# Minibinder mutations against a bacterial TfoX N-terminal domain-containing protein

A loop tyrosine was the landmark of the site on this target, a bacterial TfoX N-terminal domain-containing protein. The second helix of a 78-residue minibinder lay against it and ran alongside the target's C-terminal tail. Every structure and binding verdict here was computed, and none was measured.

Target sequence: MAKVQSEVSADKLALFDKLVATFPEVQLKGATVPYTSLNGHMFSYLSKTGTLALRLPEGVRESFLKKYKARLCEQYGVVQKEYVEVPDALLRNTSALSKYFALSLAHVGALKPKSASKNESGDTHATSNAQAMPRGQR

Starting binder: NLSPEKEAKRRRVLRRIRRLKRAIAIGERVRRDLEAILSEGDISGDVREDTEWLLRNVRNAIKDLKLALFYSEVDIPN

Each round mutated the parent sequence, meaning the best design so far. Mutated residues belong to the binder's second helix unless placed elsewhere, and the residues they touch belong to the target.

## Round 1: Asp50→Phe + Leu69→Met + Phe70→Tyr

Asp50 formed a salt bridge with Arg135, Leu69 rested on Tyr76, and Phe70 lay against Tyr45, Gln75 and Tyr76. Evaluated for predicted binding, the trio was strongly unfavorable. No reliable pose emerged. Losing the charge pair may have contributed.

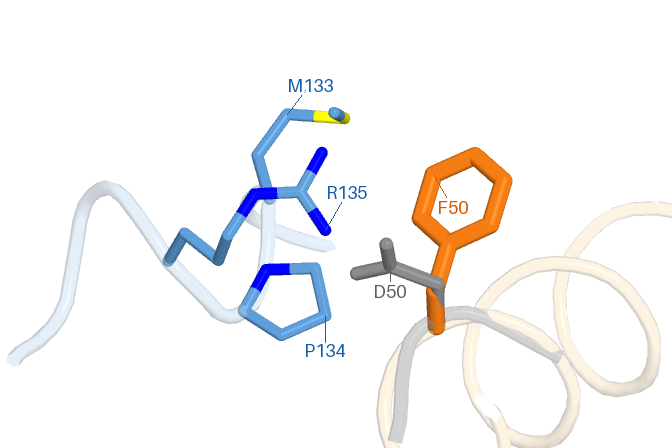
Asp50→Phe overlaid on the parent's pose near Met133, Pro134 and Arg135, with the old side chain gray, the new one orange and target residues blue. Here and below, any dashes link polar atoms that lie close in one sampled model; the text follows the consensus of the predictions, so the two can differ.

## Round 2: Trp53→Val + Asp75→Leu

Trp53 covered Gln131 through Pro134 and hydrogen-bonded to the tail's backbone, while Asp75 hydrogen-bonded to Ser121. The model pointed to a large loss in affinity and could not place the binder confidently. Neither new side chain can hydrogen-bond, and valine offers much less surface than tryptophan.

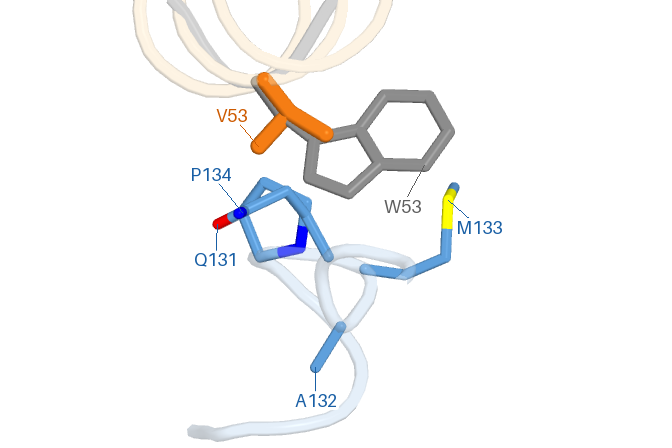
Trp53→Val overlaid on the parent's pose beside Gln131 through Pro134.

## Round 3: Leu67→Val + Glu73→Arg

Leu67 touched Val78 and His125. Glu73 paired with Lys48 and hydrogen-bonded to Tyr76. Against the target, the prediction was unfavorable. The pose was uncertain, but arginine might repel Lys48, and valine has less reach.

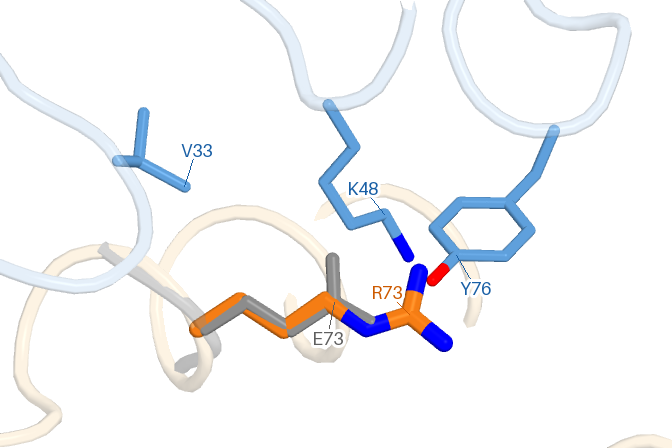
Glu73→Arg overlaid on the parent's pose near Val33, Lys48 and Tyr76.

## Round 4: Glu49→Gln + Lys63→Tyr

Glu49 leaned on Pro134, and Lys63 on Val78. The computed call on binding was strongly unfavorable. Without a trustworthy pose, the cause remained unclear.

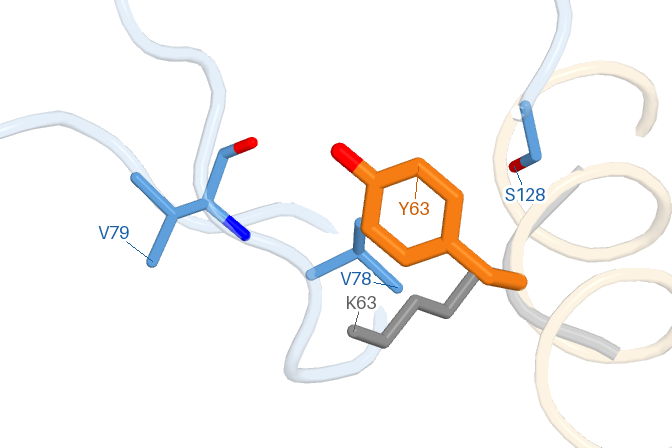
Lys63→Tyr overlaid on the parent's pose near Val78, Val79 and Ser128.

## Round 5: Glu49→Trp + Glu73→Tyr + Asp75→Asn

These acidic residues met Pro134, Lys48 with Tyr76, and Ser121, respectively. Our read of the prediction was a steep drop in affinity. The binder found no dependable placement, possibly in part because the Lys48 salt bridge could no longer form.

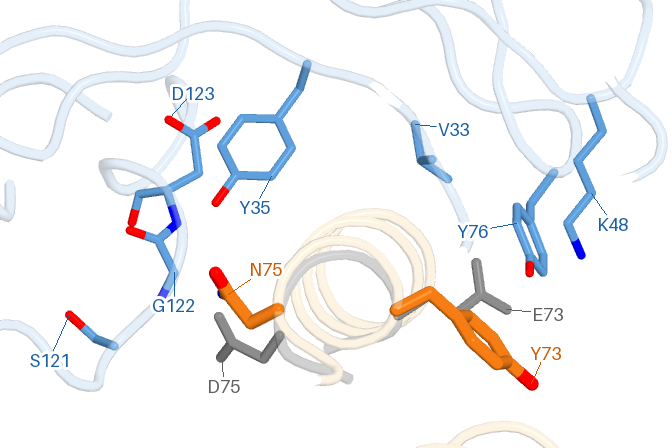
Glu73→Tyr + Asp75→Asn near Tyr35, Lys48, Tyr76 and Ser121.

## Round 6: Phe70→Leu + Tyr71→Ala + Glu73→Leu

Phe70 and Glu73 both contacted Tyr76, while Tyr71 lay on Met42 and His125. Predicted binding came out far weaker, with no credible pose. Stripping neighboring aromatic rings probably left too little surface to bury.

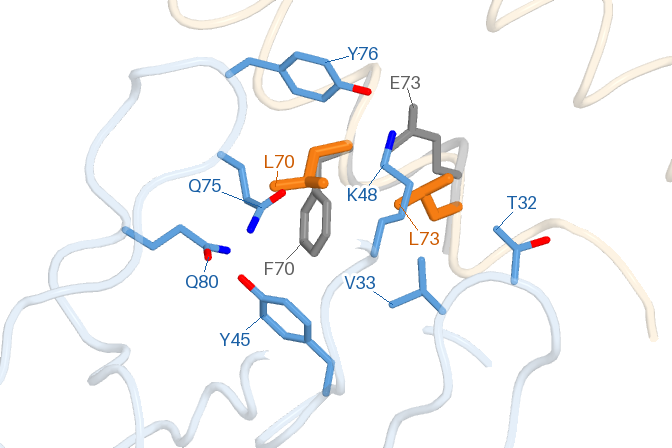
Phe70→Leu + Glu73→Leu overlaid on the parent's pose near Tyr45, Lys48, Gln75 and Tyr76.

## Round 7: Asp46→Glu + Lys63→Pro + Phe70→Tyr

Asp46 paired with Arg138, Lys63 touched Val78, and Phe70 sat beside Tyr45 and Tyr76. The modelled effect on binding was judged strongly unfavorable, and the pose was unresolved. Proline, which disrupts helices, was a natural suspect, though its effect was not isolated.

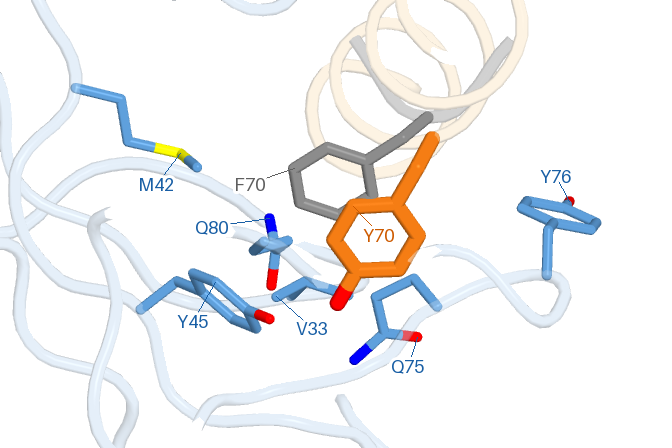
Phe70→Tyr among Met42, Tyr45, Gln75 and Tyr76.

## Round 8: Asp50→Thr + Phe70→Asp

Asp50 supplied the Arg135 salt bridge, and Phe70 a ring between target tyrosines. Affinity was expected to fall sharply. No convincing complex formed, plausibly because an ion pair was removed and a charge placed in an aromatic patch.

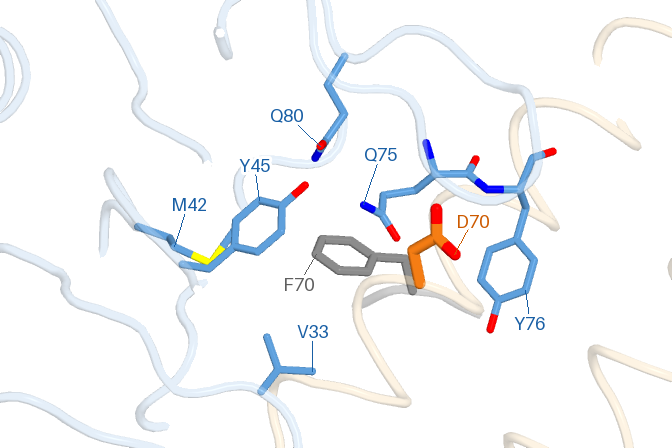
Phe70→Asp overlaid on the parent's pose near Met42, Tyr45, Gln75 and Tyr76.

## Round 9: Asp46→Glu + Phe70→Trp

Asp46 bridged to Arg138, and Phe70 contacted Tyr45, Gln75 and Tyr76. For binding to this target, the prediction was favorable, and the variant became the parent sequence.

Trp70 kept those partners, reached Met42 and hydrogen-bonded to Gln75. Its larger ring and NH donor probably suited this partly polar patch, whereas Glu46 only grazed Arg135. Binder Asn60 gained a backbone hydrogen bond with target Asn129, and binder Glu73 lost its Lys48 salt bridge.

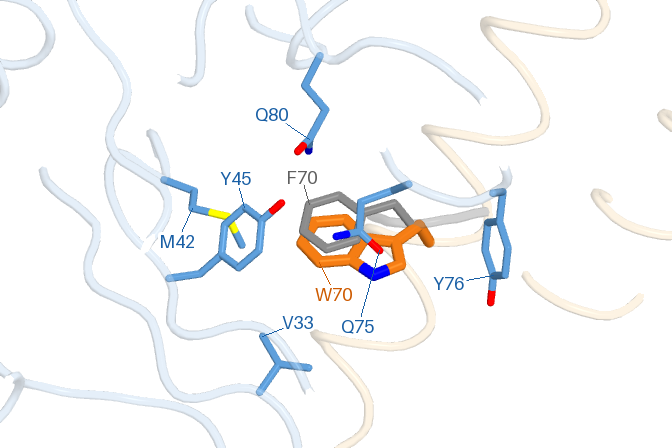
Phe70→Trp among Met42, Tyr45, Gln75 and Tyr76.

## Round 10: Val13→Thr + Asp75→Glu

Neither Val13, in the first helix, nor Asp75 held a steady target contact in this parent. The pair was assessed as favorable for predicted binding and carried forward.

Glu75 reached the strand residues Tyr35 and Met42 and hydrogen-bonded to the Gly122 backbone. Thr13 still had no steady partner, so glutamate's extra length was the likelier explanation.

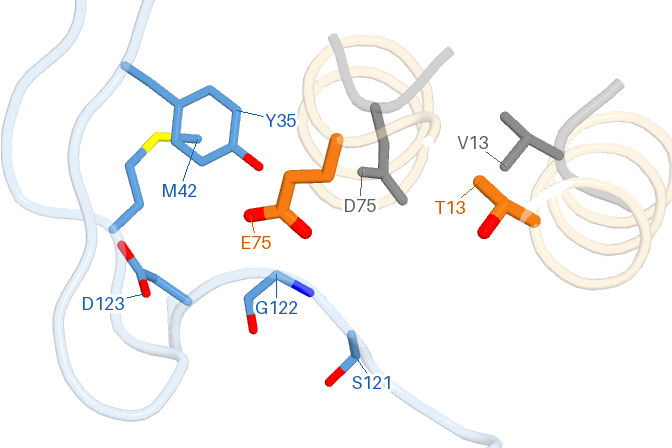
Asp75→Glu + Val13→Thr, with target Tyr35, Met42 and Gly122.

## Round 11: Glu49→Arg + Lys66→Arg + Ala68→Gly

Glu49 touched Pro134, Lys66 touched Val78, and Ala68 had no lasting contact. The model suggested no real difference in affinity, so the parent stayed. Arg66 preserved the Val78 contact and Gly68 made none. Arg49 let go of Pro134, suggesting that contact was dispensable.

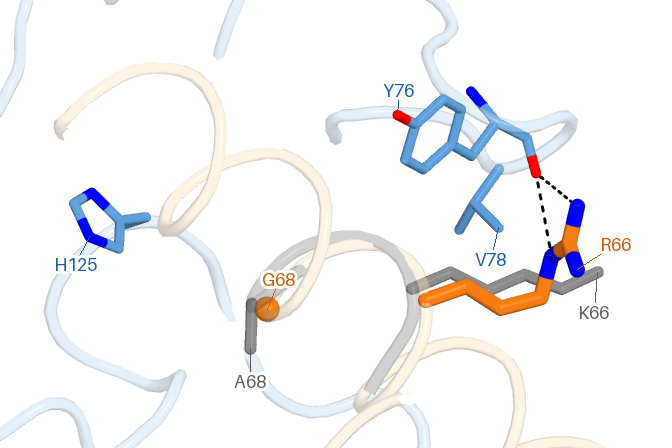
Lys66→Arg + Ala68→Gly, with Tyr76, Val78 and His125.

## Round 12: Arg12→Phe + Glu46→Ser + Lys63→Ala

Arg12, in the first helix, and Glu46 lacked steady partners, while Lys63 met Val78. Predicted binding was essentially unchanged, and the set was dropped. Phe12 brushed Asn119, Ser46 stayed free, and Ala63 still touched Val78. Position 63 apparently needed neither length nor charge.

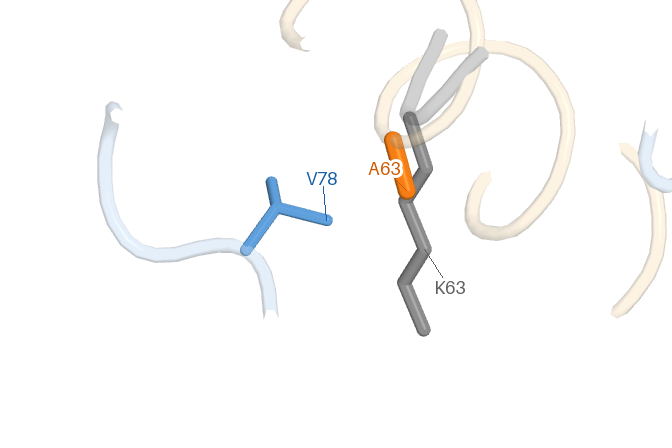
Lys63→Ala beside Val78.

## Round 13: Glu40→Arg + Leu69→Trp

Glu40, in a binder loop, had no stable contact, and Leu69 rested on Tyr76. The computed call on binding was neutral, and the parent was retained. Arg40 stayed free and Trp69 lay on Tyr76. Binder Glu73 lost Tyr76 and binder Glu75 lost Tyr35, perhaps offsetting any benefit from the larger ring.

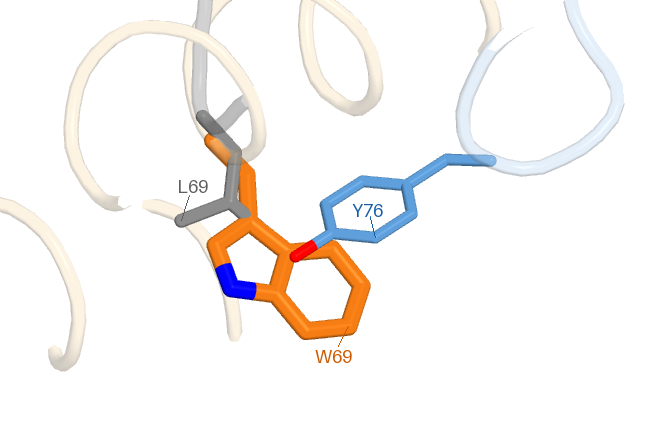
Leu69→Trp beside Tyr76.

## Round 14: Glu46→Asp + Trp70→Phe

Glu46 had no steady partner, while Trp70 spanned Met42, Tyr45, Gln75 and Tyr76. Our read was a large loss in predicted affinity.

Asp46 touched Arg135, but Phe70 gave up Met42 and the Gln75 hydrogen bond. Binder Glu75 also left Tyr35 and Met42, and binder Asp50 lost a salt bridge with Arg138. Since serine had been tolerated at position 46, losing tryptophan was the likelier cause.

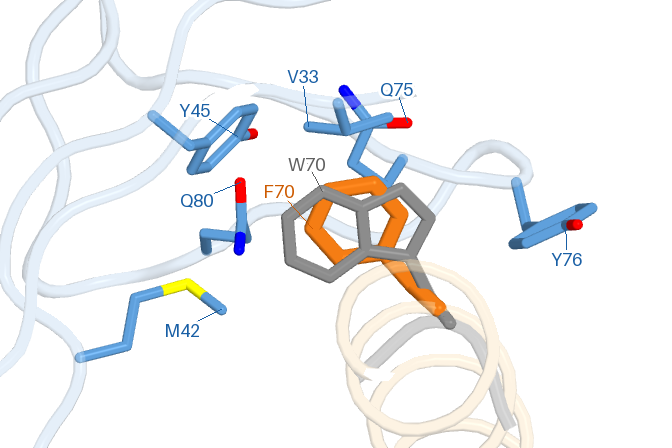
Trp70→Phe among Met42, Tyr45, Gln75 and Tyr76.

## Round 15: Lys9→Tyr + Lys66→Ile

Lys9, in the first helix, formed a salt bridge with Glu120, and Lys66 lay on Val78. Against the target, the forecast was strongly unfavorable.

Tyr9 made no steady contact. Ile66 touched both Tyr76 and Val78, but binder Leu69 lost Tyr76 and binder Val74 lost Met42. Either the missing charge pair or the branched isoleucine could have been responsible.

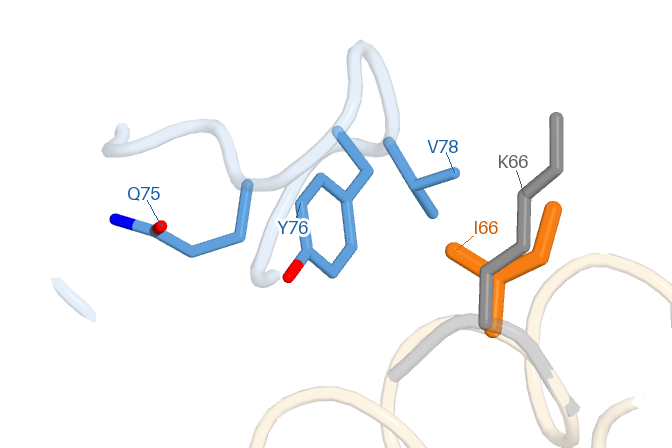
Lys66→Ile near Gln75, Tyr76 and Val78.

## Round 16: Leu69→Trp + Tyr71→Glu + Asn78→Gln

Leu69 touched Tyr76, and Tyr71 touched Met42, Gly122 and His125. Asn78, at the binder's C-terminus, skimmed Gly30 and Ala31. Predicted binding was rated favorable, making this the new parent sequence.

Trp69 lay on Tyr76, Glu71 kept only Met42, and Gln78 settled against Ala31. Binder Leu67 gained target Gln75, while binder Glu73 lost Tyr76. These contacts did not clearly explain the gain, and Trp69 had brought none in round 13.

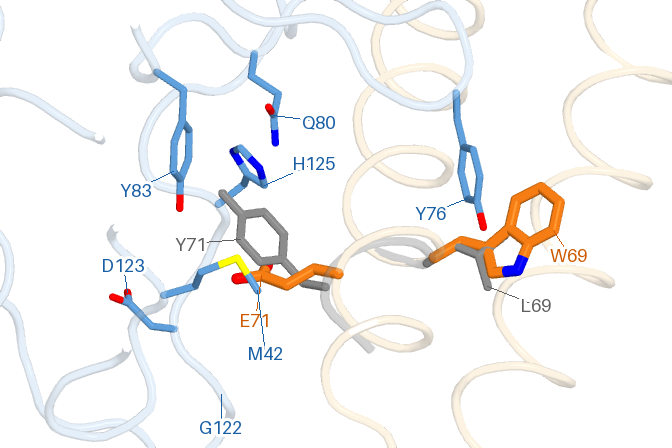
Tyr71→Glu + Leu69→Trp near Met42, Tyr76 and His125.

## Round 17: Asn60→Ser + Leu67→Met + Glu75→Asp

Asn60 hydrogen-bonded to the Asn129 backbone, Leu67 contacted Gln75, Val78 and Gln80, and Glu75 lay on Tyr35 and Met42. The model indicated a major loss in affinity.

Met67 kept leucine's partners, but Ser60 merely grazed Ala130, and Asp75 hardly reached Tyr35. The shortened side chains were the more plausible cause.

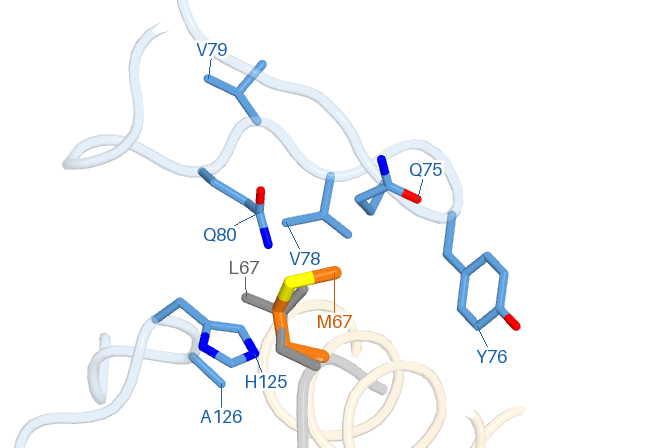
Leu67→Met near Gln75, Val78 and Gln80.

## Round 18: Arg56→Lys + Leu67→Ile

Arg56 hydrogen-bonded to Gln131, and Leu67 sat against Gln75, Val78 and Gln80. Predicted binding was much poorer. Lys56 touched Gln131 without the hydrogen bond, and Ile67 lost Gln75. Charge and hydrophobicity were conserved, so side-chain geometry probably mattered at one or both positions.

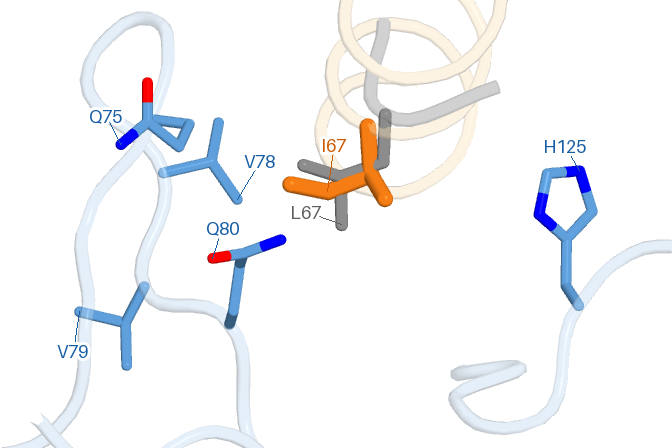
Leu67→Ile near Gln75, Val78 and Gln80.

## What the target wants from a binder

The best design came from round 16 and carried Val13→Thr + Asp46→Glu + Leu69→Trp + Phe70→Trp + Tyr71→Glu + Asp75→Glu + Asn78→Gln. It had a confidently modelled interface and far better predicted binding than the start.

Final binder: NLSPEKEAKRRRTLRRIRRLKRAIAIGERVRRDLEAILSEGDISGEVREDTEWLLRNVRNAIKDLKLAWWESEVEIPQ

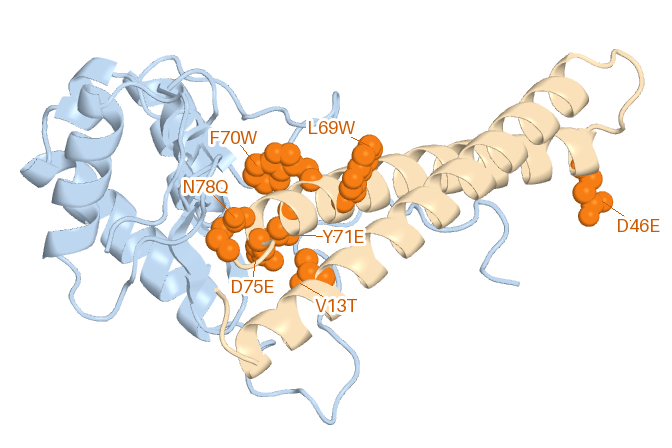
The final complex, with the target pale blue, the binder pale orange and side chains that differ from the start as orange spheres.

The predictions favored a helix with a large, hydrogen-bonding aromatic at position 70, where tryptophan spanned target Met42, Tyr45, Gln75 and Tyr76. Nearby, they favored glutamate's reach at 75 toward Tyr35 and Met42, and leucine at 67 against Val78 and Gln80. Binder Trp69 covered Tyr76, and binder Val74 met Val33, Tyr35 and Met42.

Along the target's tail, the favored design kept binder Asp50 for a salt bridge with Arg138 and Trp53 for packing and backbone hydrogen bonds. Binder Arg56, Asn57, Asn60 and Asp64 hydrogen-bonded to Asn129 or Gln131. Binder positions 46, 49 and 63 appeared more forgiving.

Because mutations always came in groups, the cautions are inferences. The predictions argued against smaller side chains at 53, 60, 70 and 75, β-branched residues at 66 or 67, proline within the helix, and removing the charge at 9 or 50 or the arginine at 56.